User: The target is a DUF3158 domain-containing protein from Pasteurellaceae.

Target sequence: MESELILDNMYRDLAIHTPLNIVFKQFFSELKSVDECEQLQLSLYQVREHLIQQHQAIVDKLKSHDVTKALGFRLIQDKASSSGGHFLRWRTTLGLKKQPKGGLIWKALIDDSNISIAAKKRVTQMEKERLVLNMQMSVLNSMLKQLSEVIEKQIDIEQEYNRQTVN

Starting nanobody, numbered sequentially rather than by an antibody scheme: EVQLLESGGGEVQPGGSLRLSCAASGFTFSLHAMHWYRQAPGKQREWVSTITSKGDTAYASSVKGRFTISRDNAKNTLYLQMSSLRAEDTAVYYCAKYGRPEGTPVYGMYWGQGTLVTVKP

In silico complex, binder last:
């Protein structure tokens, strides 16, 4: 089954250009120092940034997609996260007053009796793929946030120890 | 107490350059990773760049190749060299450090007051 959103060789490309294949193993290893945690943090930023670029390419590909142009909707890459993560969201392009905001656009399209079964099948596949892509971004954001907190706590612990041993 | 004071913002033409500075105090600057974030009008803050305590860097894809983060630990100062500026870079830029607000058990980001960068059309 051919993907509607996911790019050809997307995850192979991610693995070639980033430390994708090692970051999960490193995350579940002995991270005993601030330096080790910071090195992992940089590796996670590299993976996330490449994935952000791939998400933008998906958005660009969809702009020329026959089904989305005919049905008057598109994806955007929403920069709503303070952690720097980006999420794919649906938007209308035709000013349809009855379309629900955001995440219910796909449901309105599937419910429309004037839309072909073939188009509905493609929209359904697009939504399933969007959910996985956003899940992957959410996991990377969470790993970065948790790692940042651990790093700062380790620094605080060392400073407290040093304060007690110096005076 | 942690204080972060950004400076160097201003108006610039497309393609121009600016250098932002952040004076830091109230913590041991050399031990901490430091961050730049930005917030365009009507948008949420977004991550721009990080520099680790040892000087390793990472950048958001929108600025990579155009912005350079650096630090001077002797001066407790964080920098962001911005070049090839575009209209979409217009934002308030914030220096940031992850840590614990005084008097709370909860860790979070410390933010500076911000410095406005406007790229004129």
């Amino acid at each position: 089954m051919e993907s509607e959103l996911i790019l050809d060789n997307m995850y192979r490309d991610l693995a070639i250009h980033t430390p994708l294949n090692i970051v999960f193993k490193q995350f579940f290893s002995e991270l005993k120092s601030v330096d080790e945690c910071e090195q992992l943090q940089l590796s996670l930023y590299q993976v996330r940034e490449h994935l952000i670029q791939q998400h933008q390419a998906i958005v660009d590909k969809l702009k020329s997609h026959d089904v989305t142009k005919a049905l008057g909707f598109r994806l955007i890459q929403d920069k709503a996260s303070s952690s720097g993560g980006h999420f794919l969201r649906w938007r209308t392009t035709l000013g349809l007053k009855k379309q629900p905001k955001g995440g219910l656009i796909w449901k309105a399209l599937i419910d429309d009796s004037n839309i072909s079964i073939a188009a509905k099948k493609r929209v359904t596949q697009m939504e399933k793929e969007r959910l996985v892509l956003n899940m992957q971004m959410s996991v990377l954001n969470s790993m970065l946030k948790q790692l940042s907190e651990v790093i700062e706590k380790q620094i605080d612990i060392e400073q407290e120890y040093n304060r007690q041993t110096v005076n | 107490e942690v204080q972060l004071l950004e400076s160097g913002g201003g108006e610039v033409q497309p393609g121009g350059s600016l250098r932002l500075s952040c004076a830091a105090s109230g913590f041991t600057f050399s031990l901490h990773a430091m961050h730049w974030y930005r917030q365009a009008p009507g948008k949420q803050r977004e991550w721009v760049s990080t520099i680790t305590s040892k000087g390793d860097t990472a950048y958001a894809s929108s600025v990579k190749g155009r912005f350079t983060i650096s630090r001077d630990n002797a001066k407790n100062t964080l920098y962001l060299q911005m070049s090839s500026l575009r209209a979409e870079d217009t934002a308030v830029y914030y220096c940031a450090k992850y840590g614990r607000p005084e008097g709370t058990p909860v860790y979070g980001m410390y933010w500076g007051q911000g410095t406005l960068v406007t790229v004129k059309p």

Expert: All structures and changes in binding described here are computed predictions, with no measurement to confirm them.

User: What happens with Y98H and Y107L together in the binder's CDR3?

Expert: The pair gives a large predicted gain and becomes the working design. Y98 rests against the target's S148, E149 and E152, while the smaller H98 keeps S148 and E152 and adds a hydrogen bond to target Y45. L107 gives up the tyrosine's contacts with target K153 and D156 and lies against S148, E149 and E152. The pose shifts, and binder Q44 and W47 gain contacts too. This variant alone cannot show which mutation helps.

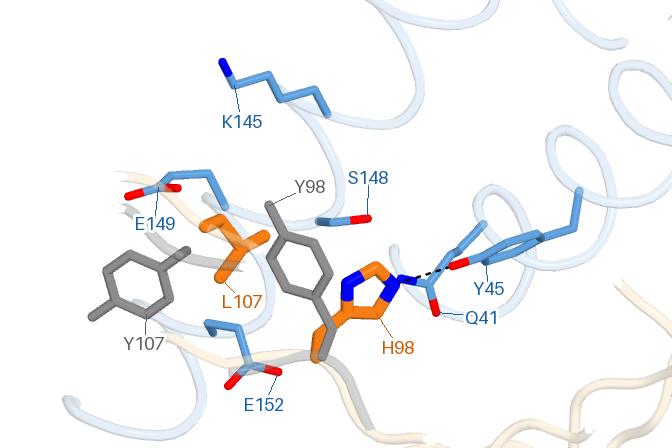
Y98H and Y107L near target Y45, S148 and E152, with the old binder laid onto the new pose, old side chains gray, new ones orange and target residues blue. The close-ups each come from a single predicted structure, whose polar contacts are dashed; the text counts only contacts that most of the models share.

User: What about H98T at that same CDR3 position?

Expert: It is a poorer predicted binder, so H98 stays. Threonine still touches target E152 but loses S148 and the hydrogen bond to Y45. It is probably too short to span these helical residues as the histidine ring does.

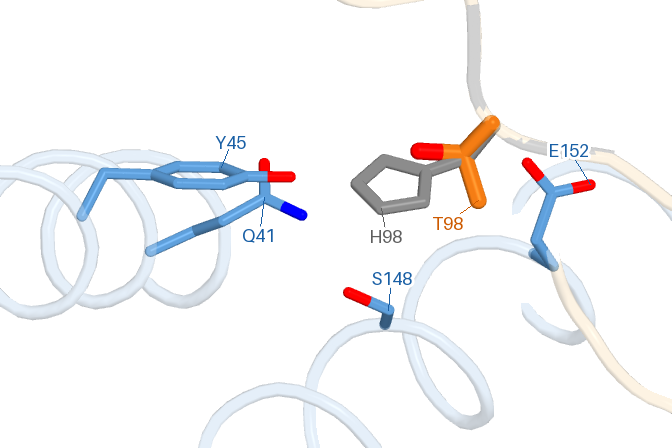
H98T beside target Q41, Y45, S148 and E152.

User: How does Y59L in CDR2 fare?

Expert: Y59L is predicted to be advantageous and joins the working design. The tyrosine only grazes target Q46, and the leucine has no consistent partner on the target. Elsewhere, binder R100 comes near target K153, another positive charge. These contacts do not explain the gain.

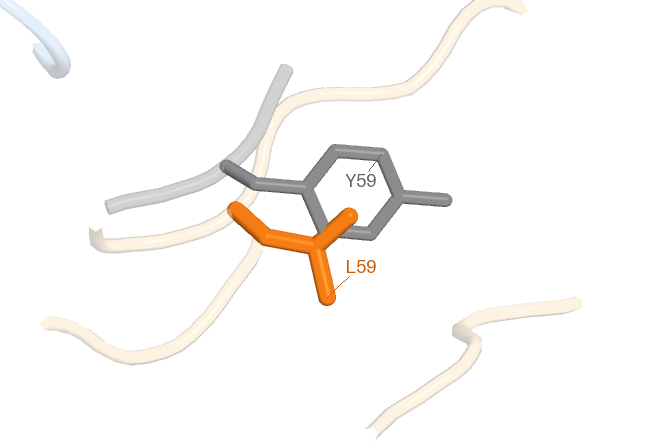
Y59L, with no target residue close enough to be drawn.

User: And H32W in CDR1 with A58T in CDR2?

Expert: That is a large predicted loss, and neither mutation is kept. In the working design, binder H32 lies against target I155, and binder A58 against target L42 and Q46. The variant cannot be placed reliably on the target, so its contacts are unknown. Both side chains grow, and either could crowd the interface.

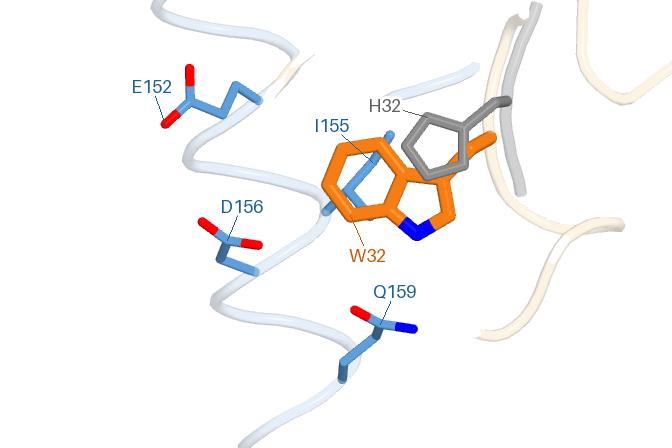
H32W with target E152, I155, D156 and Q159.

User: What does A58L do by itself?

Expert: It is predicted to be very damaging, so A58 remains. Again, no dependable bound arrangement emerges. The alanine's methyl group sits against target L42 and Q46, and a likely reading is that this spot has little spare room, even for a hydrophobic side chain that would suit L42 chemically.

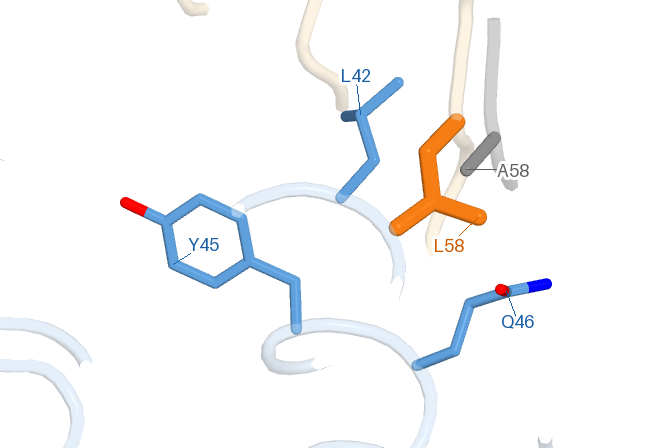
A58L with target L42, Y45 and Q46.

User: What if L107Y puts the tyrosine back in CDR3?

Expert: This is a better predicted binder and becomes the working design. Both residues touch target E149 and E152, but the tyrosine trades S148 for K153, and its broad ring may suit the carbon stems of these long, charged side chains. Binder S61 gains hydrogen bonds to target E49, while binder R100 loses both a salt bridge to E149 and its close approach to K153. The result suggests that Y98H drives the gain of the earlier pair.

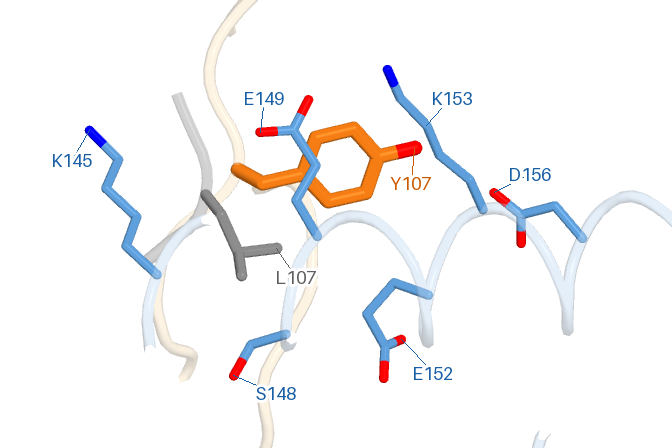
L107Y among target S148, E149, E152, K153 and D156.

User: How about S53D in CDR2?

Expert: A large loss is predicted, and the serine stays. S53 forms hydrogen bonds to target E38 through both its backbone and its hydroxyl. Aspartate loses these and puts a negative charge beside the target's D35 and E38, which probably repel it. Farther away, binder Y37 switches its hydrogen bond from target Y45 to R48, and binder S61 lets go of E49.

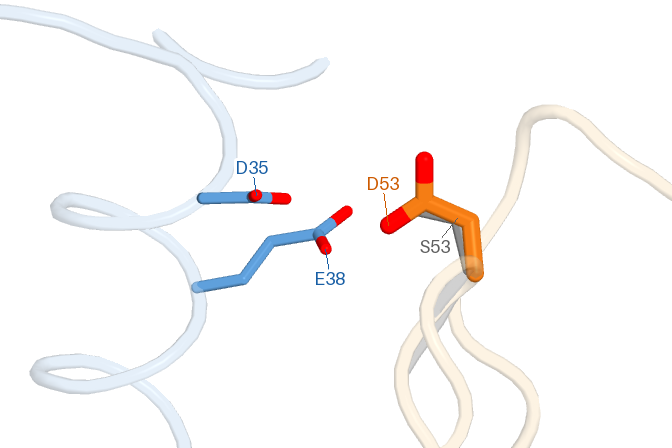
S53D next to target D35 and E38.

User: What comes of K54G in CDR2 combined with H98F?

Expert: The variant is a far poorer predicted binder and is set aside. Binder K54 only brushes target D35 and E38, whereas H98 now forms hydrogen bonds to both Y45 and S148 of the target. Phenylalanine's ring cannot make such bonds, and glycine may loosen CDR2. With no trustworthy pose and two mutations at once, the cause cannot be assigned here.

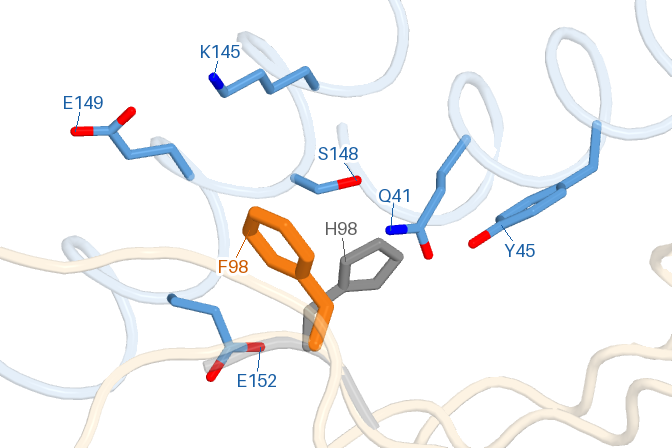
H98F near target Y45, S148 and E152, with the variant laid onto the earlier design's pose.

User: What is the effect of G99A in CDR3?

Expert: It is predicted to be strongly damaging, so G99 is retained. Glycine and alanine both make only glancing contact with target E152, yet binder H98 loses its packing against E152, and binder S61 its hydrogen bonds to target E49. The loop may need glycine's backbone freedom or small size to position the neighbouring histidine.

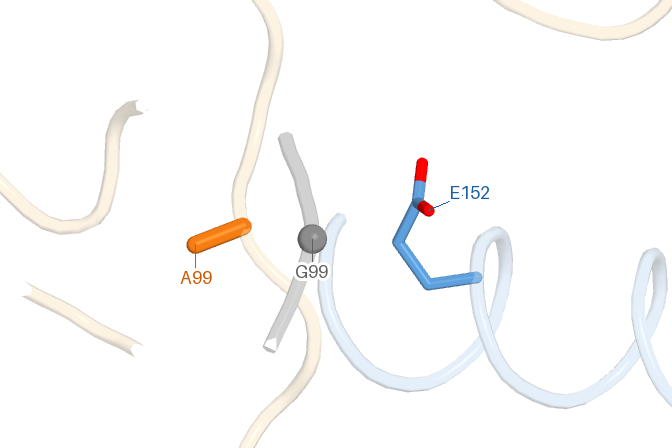
G99A beside target E152.

User: And H98F on its own?

Expert: It brings a large predicted loss and is not adopted. The histidine's hydrogen bonds to target Y45 and S148 disappear, and the phenylalanine finds no lasting contact with the target. Binder Y37 and S61 also lose their bonds to target Y45 and E49, respectively. An aromatic ring without polar atoms seems insufficient here, and this mutation could account for the loss seen alongside K54G.

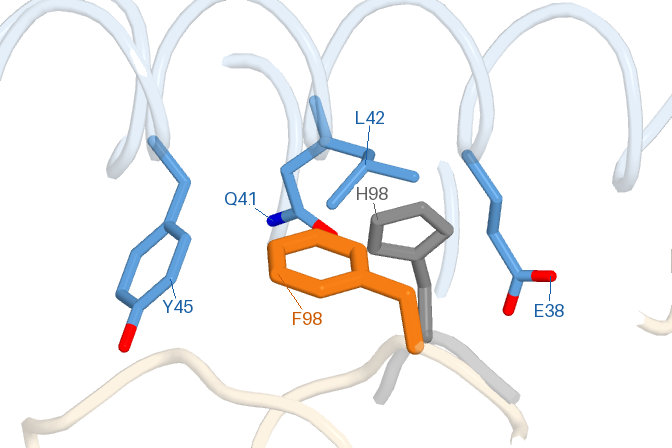
H98F with target E38, Q41, L42 and Y45, the old binder laid onto the new pose.

User: What about H32Y in CDR1 together with D56G in CDR2?

Expert: Predicted binding falls sharply, and the working design is unchanged. Binder H32 forms a hydrogen bond to target E152 and touches I155. Y32 reaches further, lying against E152, I155 and Q159 and bonding to D156 and Q159. Meanwhile, G56 gives up the aspartate's hydrogen bond to target Q39 and just skims L42. The pose shifts, and target Y45 exchanges binder H35 and Y37 for T50 and A58. Richer contacts at one position can evidently accompany a poorer overall fit, though neither mutation can be blamed alone.

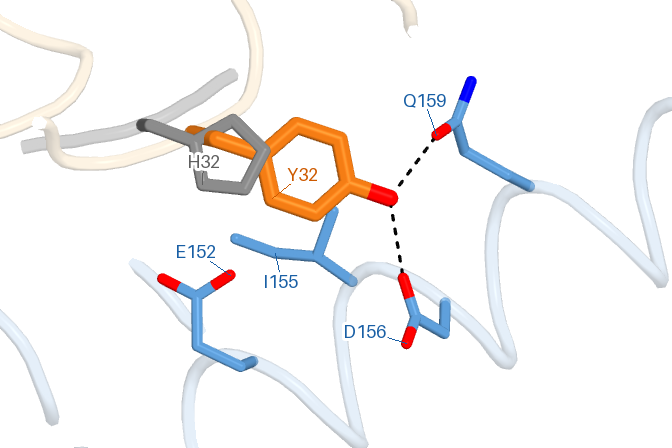
H32Y among target E152, I155, D156 and Q159.

User: How does T52S in CDR2 turn out?

Expert: It makes a much poorer predicted binder, so T52 stays. Threonine lies against target E38 and L42, while serine, lacking its methyl group, keeps only E38. The hydrogen bond from binder Y37 to target Y45 goes as well. That methyl probably supplies a hydrophobic contact with L42 that helps seat the loop.

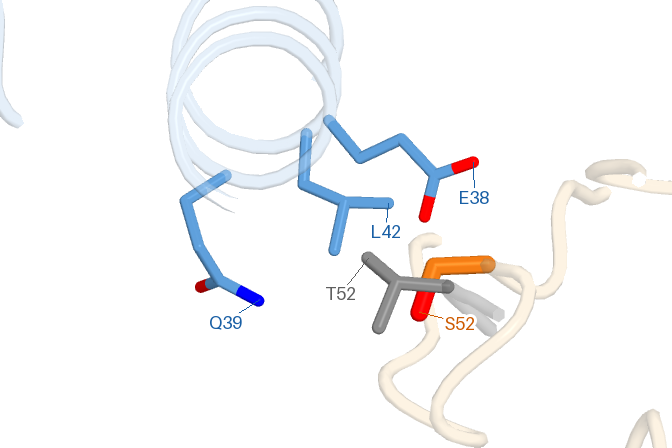
T52S with target E38, Q39 and L42.

User: What does H98T do in the present working design?

Expert: Here the predicted loss is large, and H98 is kept. Threonine touches target S148 but has neither the histidine's hydrogen bonds to Y45 and S148 nor its contact with E152. Binder S61 also loses its bonds to target E49, and binder R45 nears the similarly charged K79 of the target. As before, short reach is a plausible cause.

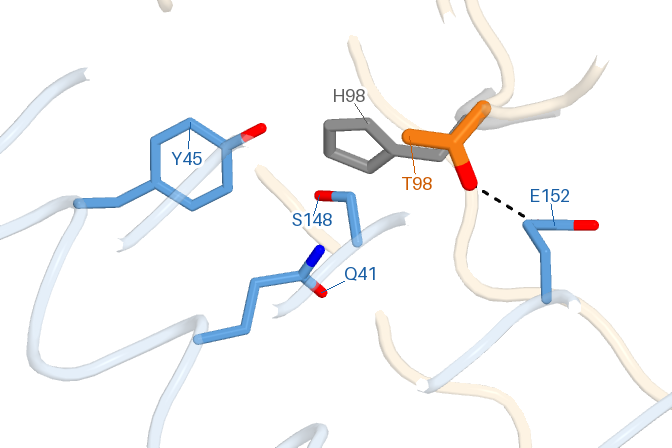
H98T near target Q41, Y45, S148 and E152.

User: And S53K paired with H98N?

Expert: Together they are predicted to be highly damaging, and neither is carried forward. K53 keeps the backbone hydrogen bond to target E38 but lacks the one from the serine hydroxyl. N98 touches target E152 without bonding to Y45 or S148, and binder Y37 also loses its bond to Y45. A new salt bridge from binder K54 to target D35 apparently does not compensate. Each mutation removes hydrogen bonding, so either may contribute.

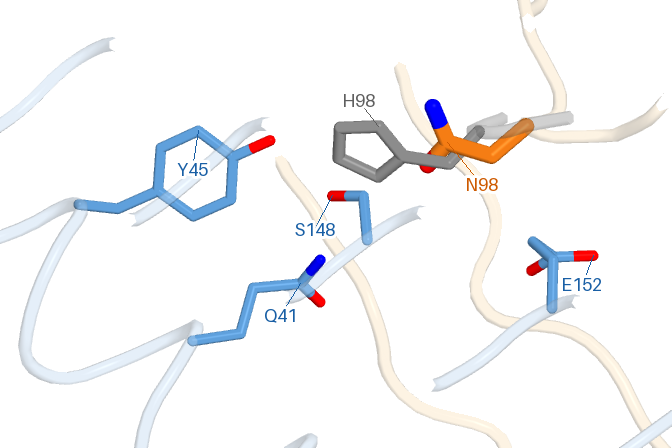
H98N with target Q41, Y45, S148 and E152.

User: What happens when D56K reverses a charge in CDR2?

Expert: D56K is predicted to be tolerated, with no real change, so the working design keeps D56. The aspartate forms a hydrogen bond to target Q39 but sits near the negative D35. Lysine still rests against Q39, with neither the bond nor the like-charge pairing. The two effects may roughly cancel.

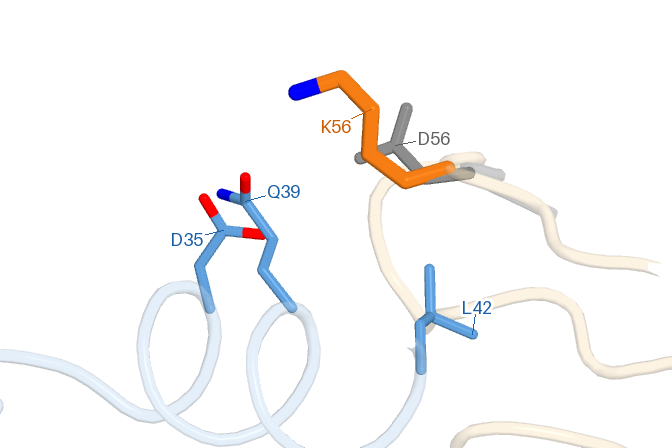
D56K beside target D35, Q39 and L42.

User: How do T52Y and S53N behave together in CDR2?

Expert: The result is a large predicted loss, and both are dropped. Y52 lies against target D35, E38 and Q39 but loses the threonine's contact with L42. N53 makes a backbone hydrogen bond to target D35 in place of the serine's bonds to E38. The binder takes a different pose, perhaps because one or both larger side chains do not fit the earlier one.

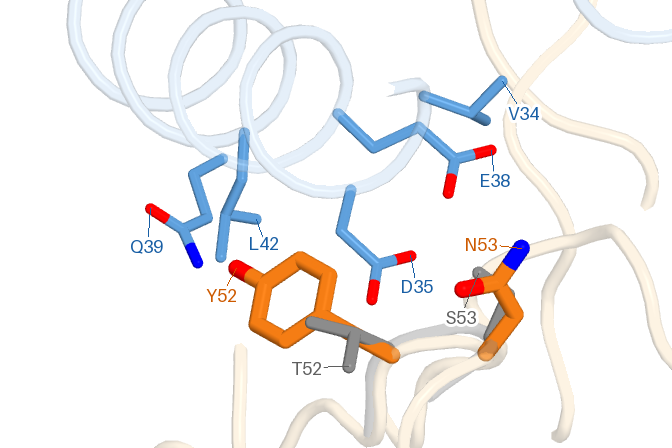
T52Y and S53N near target D35, E38, Q39 and L42, with the old binder laid onto the new pose.

User: What about L31H in CDR1?

Expert: Predicted binding is about the same, and L31 stays. Leucine rests on target I155 and Q159. Histidine instead forms a hydrogen bond to Q159, while binder T28 loses its own bond to that residue. This looks like an even exchange at a position that accepts either chemistry.

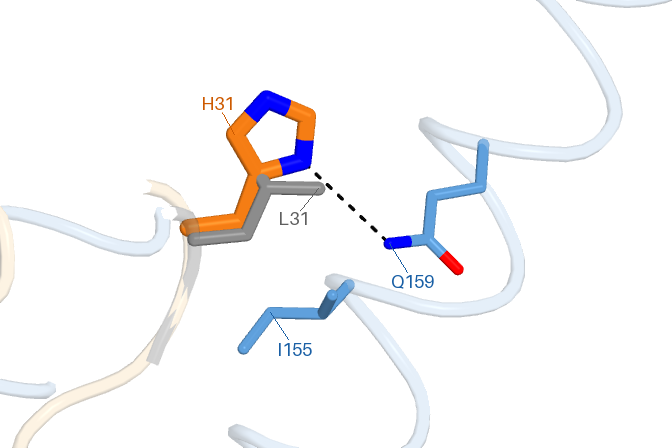
L31H with target I155 and Q159.

User: Which design is best overall, and what does this target want from a binder?

Expert: The best is the working design carrying Y59L and Y98H, with Y107 as in the starting sequence. It is a far better predicted binder than the start, and its interface is modelled with confidence.

Final sequence: EVQLLESGGGEVQPGGSLRLSCAASGFTFSLHAMHWYRQAPGKQREWVSTITSKGDTALASSVKGRFTISRDNAKNTLYLQMSSLRAEDTAVYYCAKHGRPEGTPVYGMYWGQGTLVTVKP

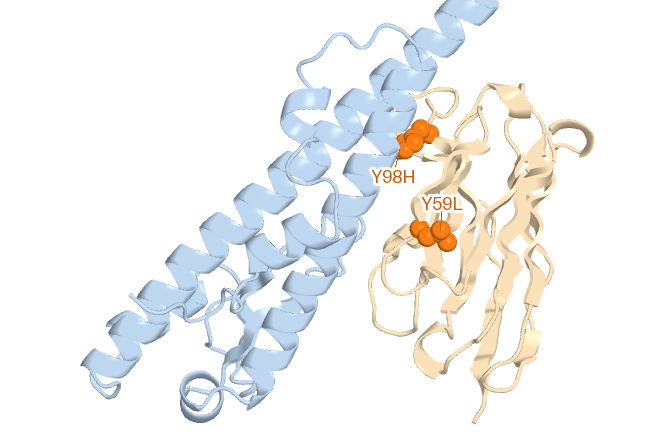
The whole final complex, with the target pale blue, the binder pale orange and the side chains that differ from the start as orange spheres.

The predictions favor a binder that meets this largely helical, acid-rich surface with well-placed hydrogen bonds and compact side chains. In CDR3, that means histidine at 98 to link target Y45 and S148, glycine at 99, and tyrosine rather than leucine at 107. In CDR2, they favor T52 against target L42, S53 bonded to target E38, and a small A58. Leucine is preferred to tyrosine at 59, for no reason the contacts reveal.

Binder H32 and K97 engage target E152, and framework residues Y37, W47 and S61 meet the stretch from target Y45 to E49, although none of these is varied alone. Binder positions 31 and 56 look more forgiving, accepting histidine and lysine respectively. The predictions argue against a negative charge at 53, extra bulk at 58, removing the methyl at 52 or adding one at 99, and replacing H98 with a side chain that cannot reproduce its hydrogen bonds.